A nanobody against bacterial guanine deaminase

The starting design is a nanobody that lays its CDR3 loop along a strand of bacterial guanine deaminase and rests CDR2 against a helix near the enzyme's N-terminus. Nothing here is measured; all structures and outcomes are computed predictions. Residues are numbered sequentially along each chain, not by an antibody scheme.

Target: MRSDTEYLRLAVEIATESRASGNHPFGALLVGPEGDVLISSGNTYAQDRGVGHAEANVARAAAQQYDPTFLERCTMVTSVEPCCMCAGACYWAGIGTVVYGLSERRLAELTGDNPENLTLDLSCHQVFAAGRRHVAIRGPIPELEEEIVNDHKDFW

Starting design: EVQLLESGGGEVQPGGSLRLSCAASGFTLSKGISSWYRQAPGKQREWVSEIISRTLTDYAESVKGRFTISRDNAKNTLYLQMSSLRAEDTAVYYCAKNIQYDDGDPGRHWGQGTLVTVKP

Co-folded model of the target and the binder:
Amino acid sequence: MRSDTEYLRLAVEIATESRASGNHPFGALLVGPEGDVLISSGNTYAQDRGVGHAEANVARAAAQQYDPTFLERCTMVTSVEPCCMCAGACYWAGIGTVVYGLSERRLAELTGDNPENLTLDLSCHQVFAAGRRHVAIRGPIPELEEEIVNDHKDFW
Amino acid sequence: EVQLLESGGGEVQPGGSLRLSCAASGFTLSKGISSWYRQAPGKQREWVSEIISRTLTDYAESVKGRFTISRDNAKNTLYLQMSSLRAEDTAVYYCAKNIQYDDGDPGRHWGQGTLVTVKP
């Protein structure tokens, strides 16, 4: 069974590819209960604008493909802490666990005033705590912080 | 029609080598994650290896240093180069592709499998 850091490296590669294609540098995965990477997505801002977040894309696809009882046993692994929109999407999809690399606070330091990423000040931790279903959270993962930050350098 | 088709299996002596191929049609392998799995008789299917990019690959501990995964995007083909084969590597080998959201992928895909037999 692969570790959180090993899966996170996959999400970071997707983030790098997302940037190379003209989208924002974010990547996310859905990992099944047996460790399979079932779904992946980068950011789709070029097509979907402000709602084209990697996590939202994965959550939507997950809900279309799997029922909530299966998704409760799945993990979303994402390069950057989900914003409150994406946390809500994960919650409603029924995904049981979220693992993230870089915190949203750390991301905000990199993006500054960029109008394409005026972040909300409502953490995924607060969103999940307000829900009636438990969502486990692991992160940030400092081991990969430099790699994640590198994709955002000179981008915003 | 969407298809993954494995080839290259066969019988080999311990210590020998085989190269498995997995040709994709009806969709592309260039984005997302492509994987090899195997299932020995009477056992659960287990993950063997996966590739997302030329430099990002990963392997089950039991095959590290002996197996190499690669993907030829121009040929839309996934490969598994197997060396230093052991009896415990005897299995049906399957290739698989995850769902990549922005490709419009209709679902996760599996091949039919190719048998590898390592004789004593």
């Amino acid at each position: 069974m692969r570790s959180d850091t090993e899966y996170l490296r996959l999400a970071v590669e997707i983030a790098t590819e997302s940037r190379a294609s003209g989208n924002h540098p974010f990547g996310a995965l859905l990992v099944g209960p047996e460790g399979d990477v079932l779904i992946s997505s980068g950011n789709t801002y070029a097509q979907d604008r402000g709602v084209g977040h990697a996590e939202a894309n994965v959550a939507r696809a997950a809900a279309q493909q799997y029922d909530p009882t299966f998704l409760e046993r799945c993990t979303m692994v994402t390069s950057v802490e989900p914003c409150c929109m994406c946390a809500g999407a994960c919650y409603w999809a029924g995904i049981g666990t979220v693992v993230y690399g870089l915190s949203e606070r750390r991301l905000a330091e990199l993006t500054g005033d960029n109008p394409e990423n005026l972040t909300l000040d409502l953490s995924c931790h607060q969103v999940f705590a307000a829900g009636r279903r438990h969502v486990a959270i692991r992160g940030p993962i400092p081991e990969l912080e430099e790699e994640i930050v590198n994709d955002h350098k000179d981008f915003w | 029609e969407v298809q993954l088709l494995e080839s290259g299996g066969g019988e080999v002596q311990p210590g020998g080598s085989l190269r498995l191929s997995c040709a994709a049609s009806g969709f592309t392998l260039s984005k997302g994650i492509s994987s090899w799995y195997r299932q020995a008789p009477g056992k659960q299917r287990e993950w063997v290896s996966e590739i997302i990019s030329r430099t990002l690959t990963d392997y089950a501990e039991s095959v590290k240093g002996r197996f190499t995964i690669s993907r030829d995007n121009a040929k839309n083909t996934l490969y598994l180069q197997m060396s230093s084969l052991r009896a415990e590597d005897t299995a049906v080998y399957y290739c698989a592709k995850n769902i990549q959201y922005d490709d419009g992928d209709p679902g996760r895909h599996w091949g039919q499998g190719t048998l590898v037999t390592v004789k004593p």

Binder I99 and Y101 pair backbone to backbone with the target strand at L38 and S40. Binder I52 and L56 cover target L10 and E13 on the helix, while binder E50 and R108 form salt bridges with target R2 and D36, respectively. Each step mutates the best binder so far, called the template, and is compared with it.

Step 1 combines L56->F, N98->G and Y101->K. The leucine lies against target L10 and E13, the asparagine hydrogen-bonds to target S40, and the tyrosine rests on target S41 and N57. The model estimates that binding is greatly diminished. No reliable pose emerges, so the damage cannot be traced to one mutation.

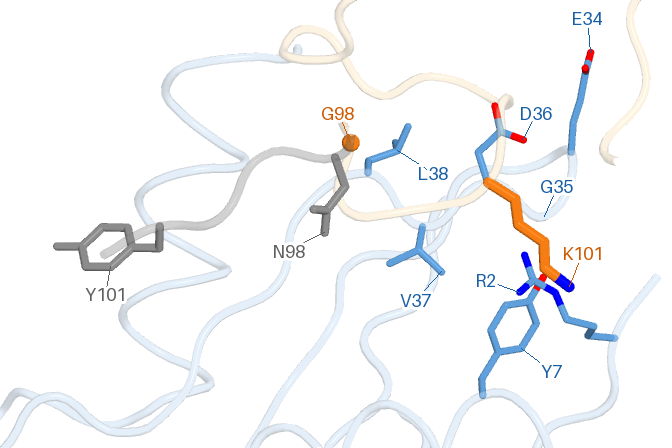
Y101->K and N98->G, overlaid on the template's pose near target R2, Y7 and E34 to L38, with old side chains gray, new ones orange and target residues blue. Each close-up shows one of several predicted models, with close polar atoms joined by dashes; the text goes by what most predictions agree on, which may be fewer bonds.

Step 2 makes E50->L, Q100->S and G107->S. The old residues respectively pair with target R2, hydrogen-bond to target S40 and graze target Q65. Afterward, predicted affinity is lower. Binder L50 reaches target L10 and binder S100 only brushes target S40, suggesting that a nonpolar contact does not repay the polar ones surrendered.

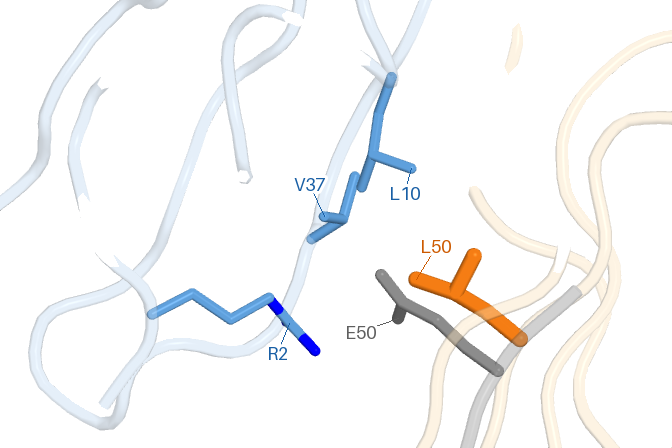
E50->L with target R2, L10 and V37.

Step 3, Y101->E, changes only the ring lying on target S41 and N57. This binder is predicted to be far looser than the template. It cannot be placed with confidence, perhaps because a charged group is costly to strip of water beside the paired strands.

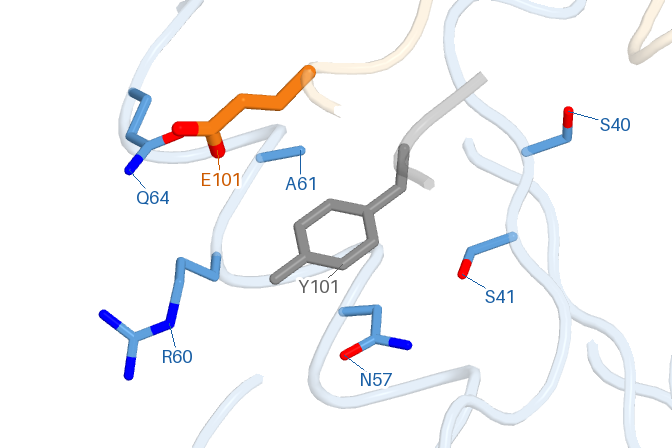
Y101->E, overlaid on the template's pose, with target S40, S41, N57 and R60.

Step 4 joins I52->V and L56->I, both over target L10 and E13, with R108->Y, where arginine meets target D36 and L38. Introduced together, they severely compromise the computed affinity. The pose becomes uncertain. Tyrosine cannot replace the salt bridge, and side chains branched near the backbone may fit the helix poorly.

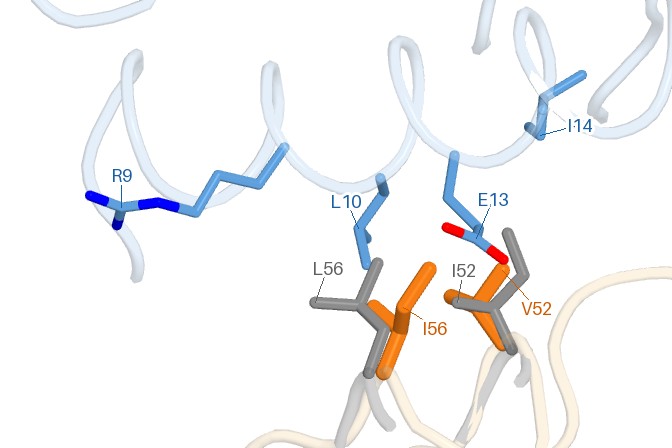
I52->V and L56->I, overlaid on the template's pose, with target R9, L10, E13 and I14.

Step 5 is I99->F, at a side chain nestled against target I39 and Q65. The predicted effect is detrimental. The ring keeps those neighbors and reaches target A61, but the backbone hydrogen bond to target S40 disappears. Extra bulk seems to disturb the strand pairing.

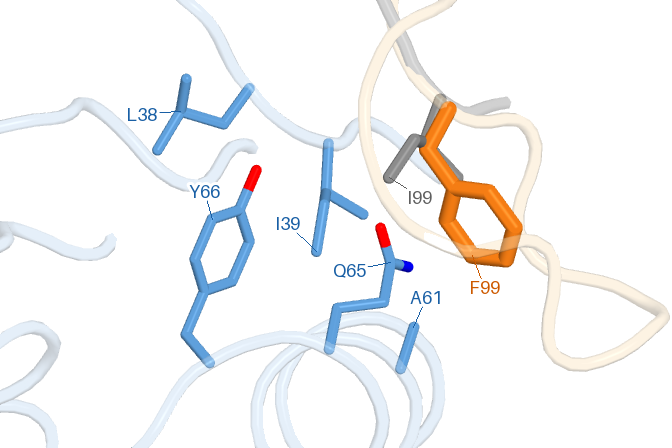
I99->F with target L38, I39, A61 and Q65.

Step 6 brings G32->F, D58->F and I99->L. The glycine skims target S40, the aspartate sits near the like charge of target E6, and the isoleucine contacts target I39 and Q65. The model estimates a large loss of binding. Without a dependable pose the cause stays open, but any relief of charge repulsion is evidently outweighed.

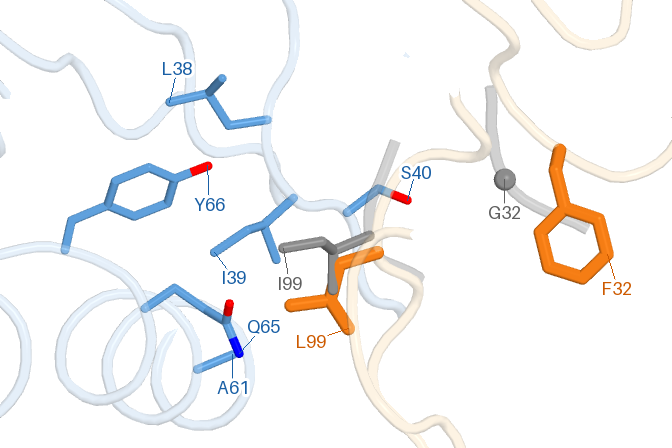
I99->L and G32->F with target L38, I39, S40 and Q65.

Step 7 returns to the tyrosine on target S41 and N57 with Y101->R. After this mutation, expected affinity is much lower, and no convincing complex forms. Since glutamate fares similarly, this template appears to disfavor either charge here.

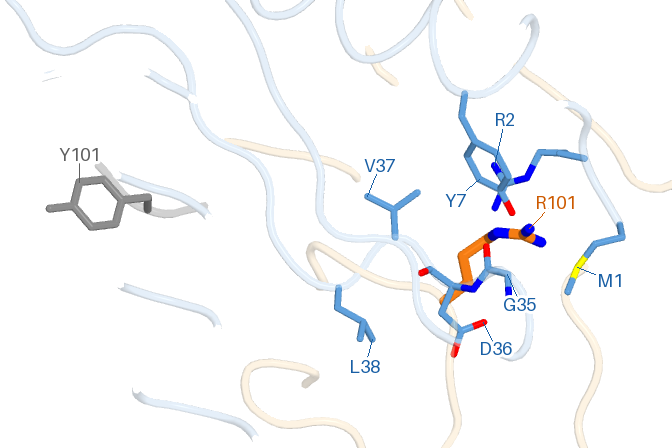
Y101->R, overlaid on the template's pose, with target R2, Y7 and G35 to L38.

Step 8, G107->Q, adds a side chain where the binder just grazes target Q65. The variant is modelled as far looser than the template and finds no settled position. The CDR3 loop may need glycine's flexibility or small size.

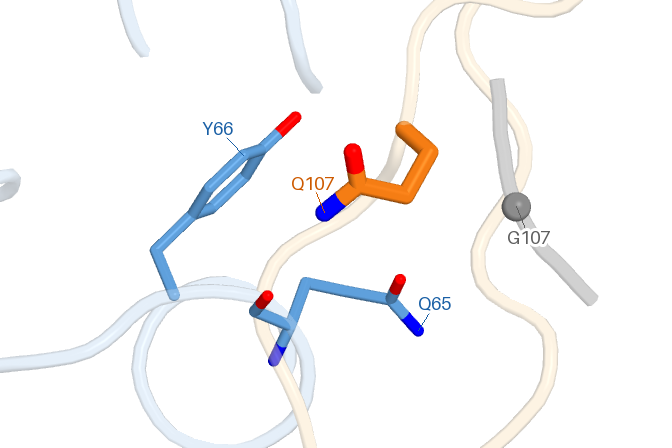
G107->Q, overlaid on the template's pose, with target Q65 and Y66.

Step 9 makes G32->A, I52->L and T57->I. Of the old residues only the isoleucine is well engaged, against target L10, E13 and I14. Together these mutations improve predicted affinity, and the variant becomes the template. Binder L52 now meets target R2, Y7 and L10, while binder W47 shifts from target R2 to E34 and D36. Neither of the other new residues makes a lasting contact, so leucine's fit is a plausible, though unisolated, cause.

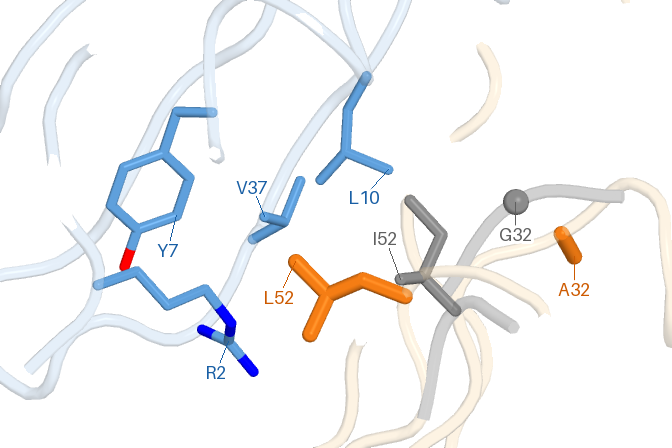
I52->L and G32->A, with the old binder overlaid on the new pose, beside target R2, Y7, L10 and V37.

Step 10, L56->S, replaces a leucine that now leans on target R2 and E6. The computed verdict is beneficial, and the mutation is kept. Serine hydrogen-bonds to both residues, although binder D58 loses a salt bridge to target R2. A small hydroxyl probably suits this charged patch better than a hydrocarbon does.

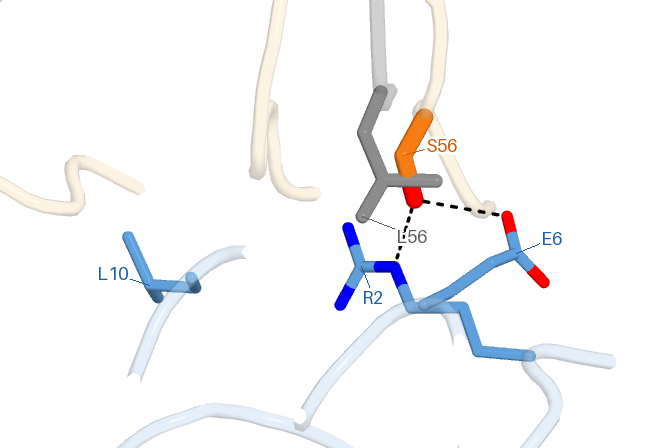
L56->S with target R2, E6 and L10.

Step 11 combines Q100->I, Y101->V and D102->Q. The old glutamine brushes target S40, the tyrosine covers target S41, N57 and A61, and the aspartate touches target S41 and bonds to the backbone of target G42. The model estimates stronger binding, and all three enter the template. Binder V101 preserves the strand pairing, so the ring is dispensable here, and binder I100 stays peripheral. Binder Q102 adds a hydrogen bond to target S41, and binder R108 regains target D36 and L38. Valine and isoleucine favor extended backbones, which may also steady the pairing.

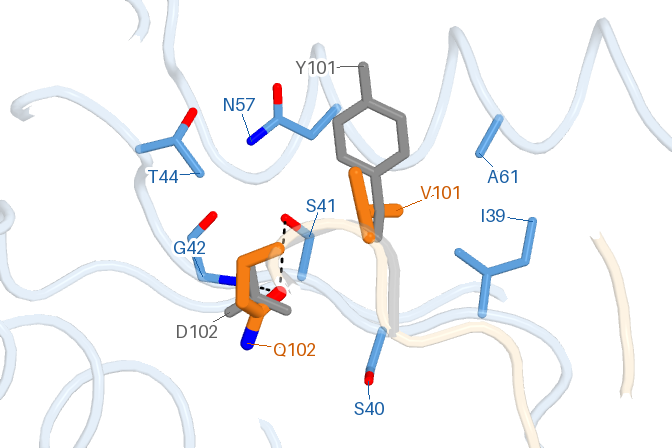
Y101->V and D102->Q with target S40, S41, G42 and N57.

Step 12 makes I33->P, S56->N and I99->W. The first position covers target L10 and V37, the second bonds to target R2 and E6, and the third meets target I39 and Q65. Afterward, predicted affinity is far lower. Proline scarcely reaches the target, asparagine loses target E6, and tryptophan keeps the backbone pairing but trades target Q65 for A61. Several losses probably add up.

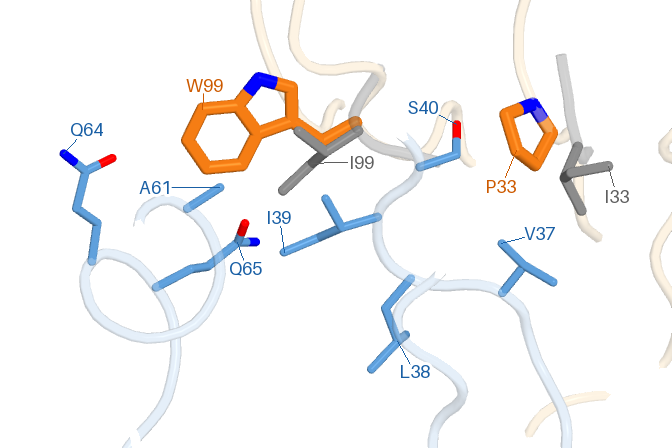
I99->W and I33->P with target V37 to S40, A61 and Q65.

Step 13, G104->P, alters a CDR3 residue with no persistent target contact. The binder is predicted to be looser than the template. Proline makes no lasting contact either, yet binder P106 loses its backbone bond to target Q65, and binder R108 leaves target D36 and L38. A stiffened backbone may displace the rest of the loop.

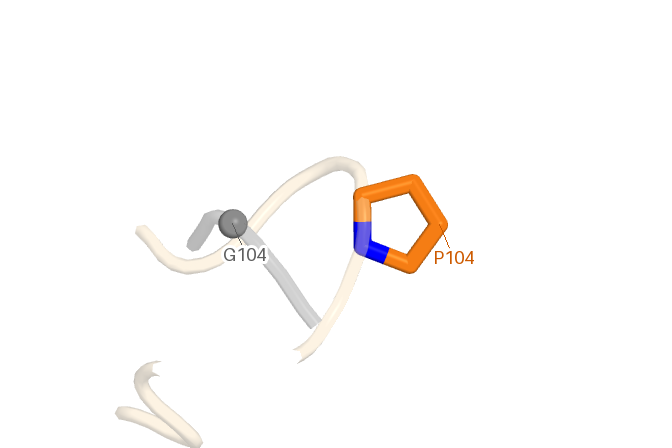
G104->P, with no target residue close enough to be drawn.

Step 14 tries L52->R, I99->V and V101->E. The leucine contacts target R2, Y7 and L10, while the other two line the target strand at I39 and S41. Introduced into the binder, these mutations compromise modelled affinity. Arginine forms salt bridges with target E13 and E17, and glutamate with target R60, so a charge at binder position 101 can be accommodated. The new pairs may not offset the cost of shedding water and the packing lost at target Y7 and Q65.

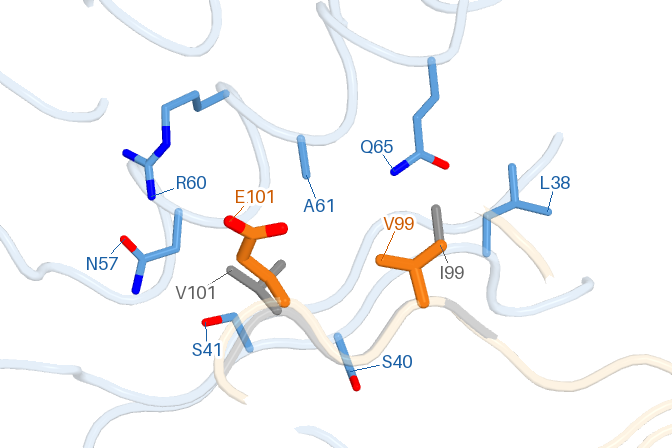
V101->E and I99->V with target S40, S41, N57, R60 and Q65.

Step 15, I57->T, restores the original residue at a position that only skims target R2. The predicted effect is negligible, and the template keeps isoleucine. Threonine is equally peripheral. Some contacts elsewhere fade, including the salt bridge from binder R108 to target D36, so a lost contact need not mean a poorer design.

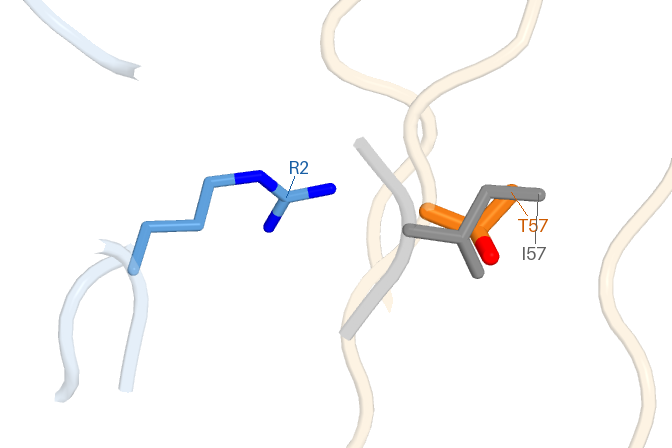
I57->T with target R2.

Step 16 combines L52->D, D58->Y and Q102->L. The leucine meets target R2, Y7 and L10, the aspartate touches target R2, and the glutamine bonds to target S41 and G42. The model estimates essentially unchanged binding, and the template stands. Binder D52 pairs with target R2, binder Y58 hydrogen-bonds to target E6, and binder L102 lies over target S41, G42 and T44. These gains appear to balance the contacts given up.

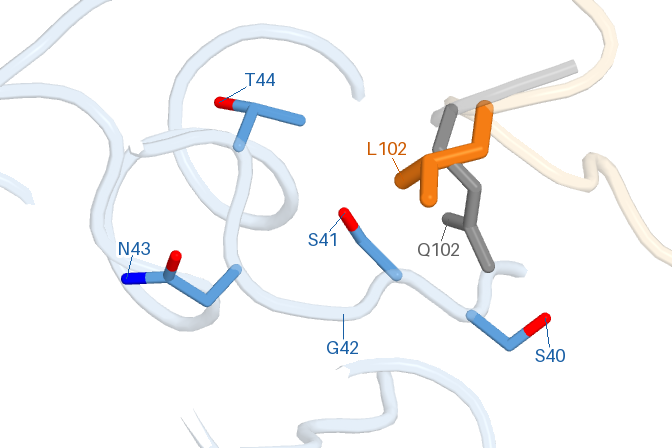
Q102->L with target S40 to T44.

Step 17 makes L52->N, V101->I and R108->Q. The leucine rests on target R2, Y7 and L10, the valine on target S41 and N57, and the arginine on target D36 and L38. After these mutations, expected affinity is much lower. Isoleucine keeps the strand pairing, but asparagine offers only a hydrogen bond to target E13, and glutamine forfeits the salt bridge. Binder I33, W47 and E50 also lose contacts, suggesting a wider loosening.

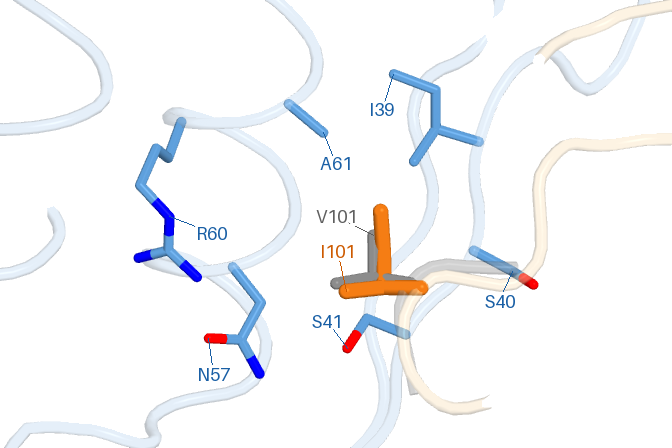
V101->I with target I39, S40, S41 and A61.

The best design overall comes from step 11 and carries G32->A, I52->L, L56->S, T57->I, Q100->I, Y101->V and D102->Q. It is predicted to bind far better than the start, with a confidently modelled interface.

Final design: EVQLLESGGGEVQPGGSLRLSCAASGFTLSKAISSWYRQAPGKQREWVSEILSRTSIDYAESVKGRFTISRDNAKNTLYLQMSSLRAEDTAVYYCAKNIIVQDGDPGRHWGQGTLVTVKP

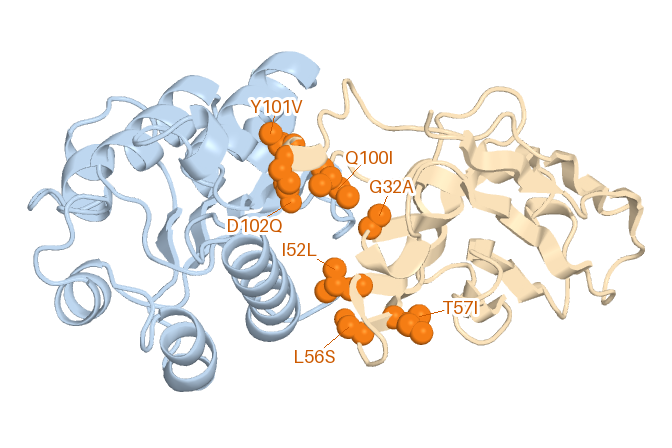
The final complex, with the target pale blue, the binder pale orange and side chains that differ from the start as orange spheres.

The predictions favor a binder that pairs its CDR3 backbone with target L38 and S40. Along that binder segment they favor isoleucine at 99, an uncharged residue such as valine at 101, and a side chain at 102, such as glutamine, that reaches target S41 and G42. Near the target's N-terminus, they favor leucine at binder position 52 against target R2, Y7 and L10, although aspartate is tolerated in one combination, and serine at binder position 56 to bond with target R2 and E6. Binder I33 and W47 supply further packing, and binder E50 and R108 complement the charges of target R2 and D36.

On the binder, the predictions disfavor aromatic bulk at 99, charge at 101, and replacing the glycines at 104 and 107, which appear to matter despite hardly touching the target. New salt bridges bring no predicted gain when they come at the expense of established packing.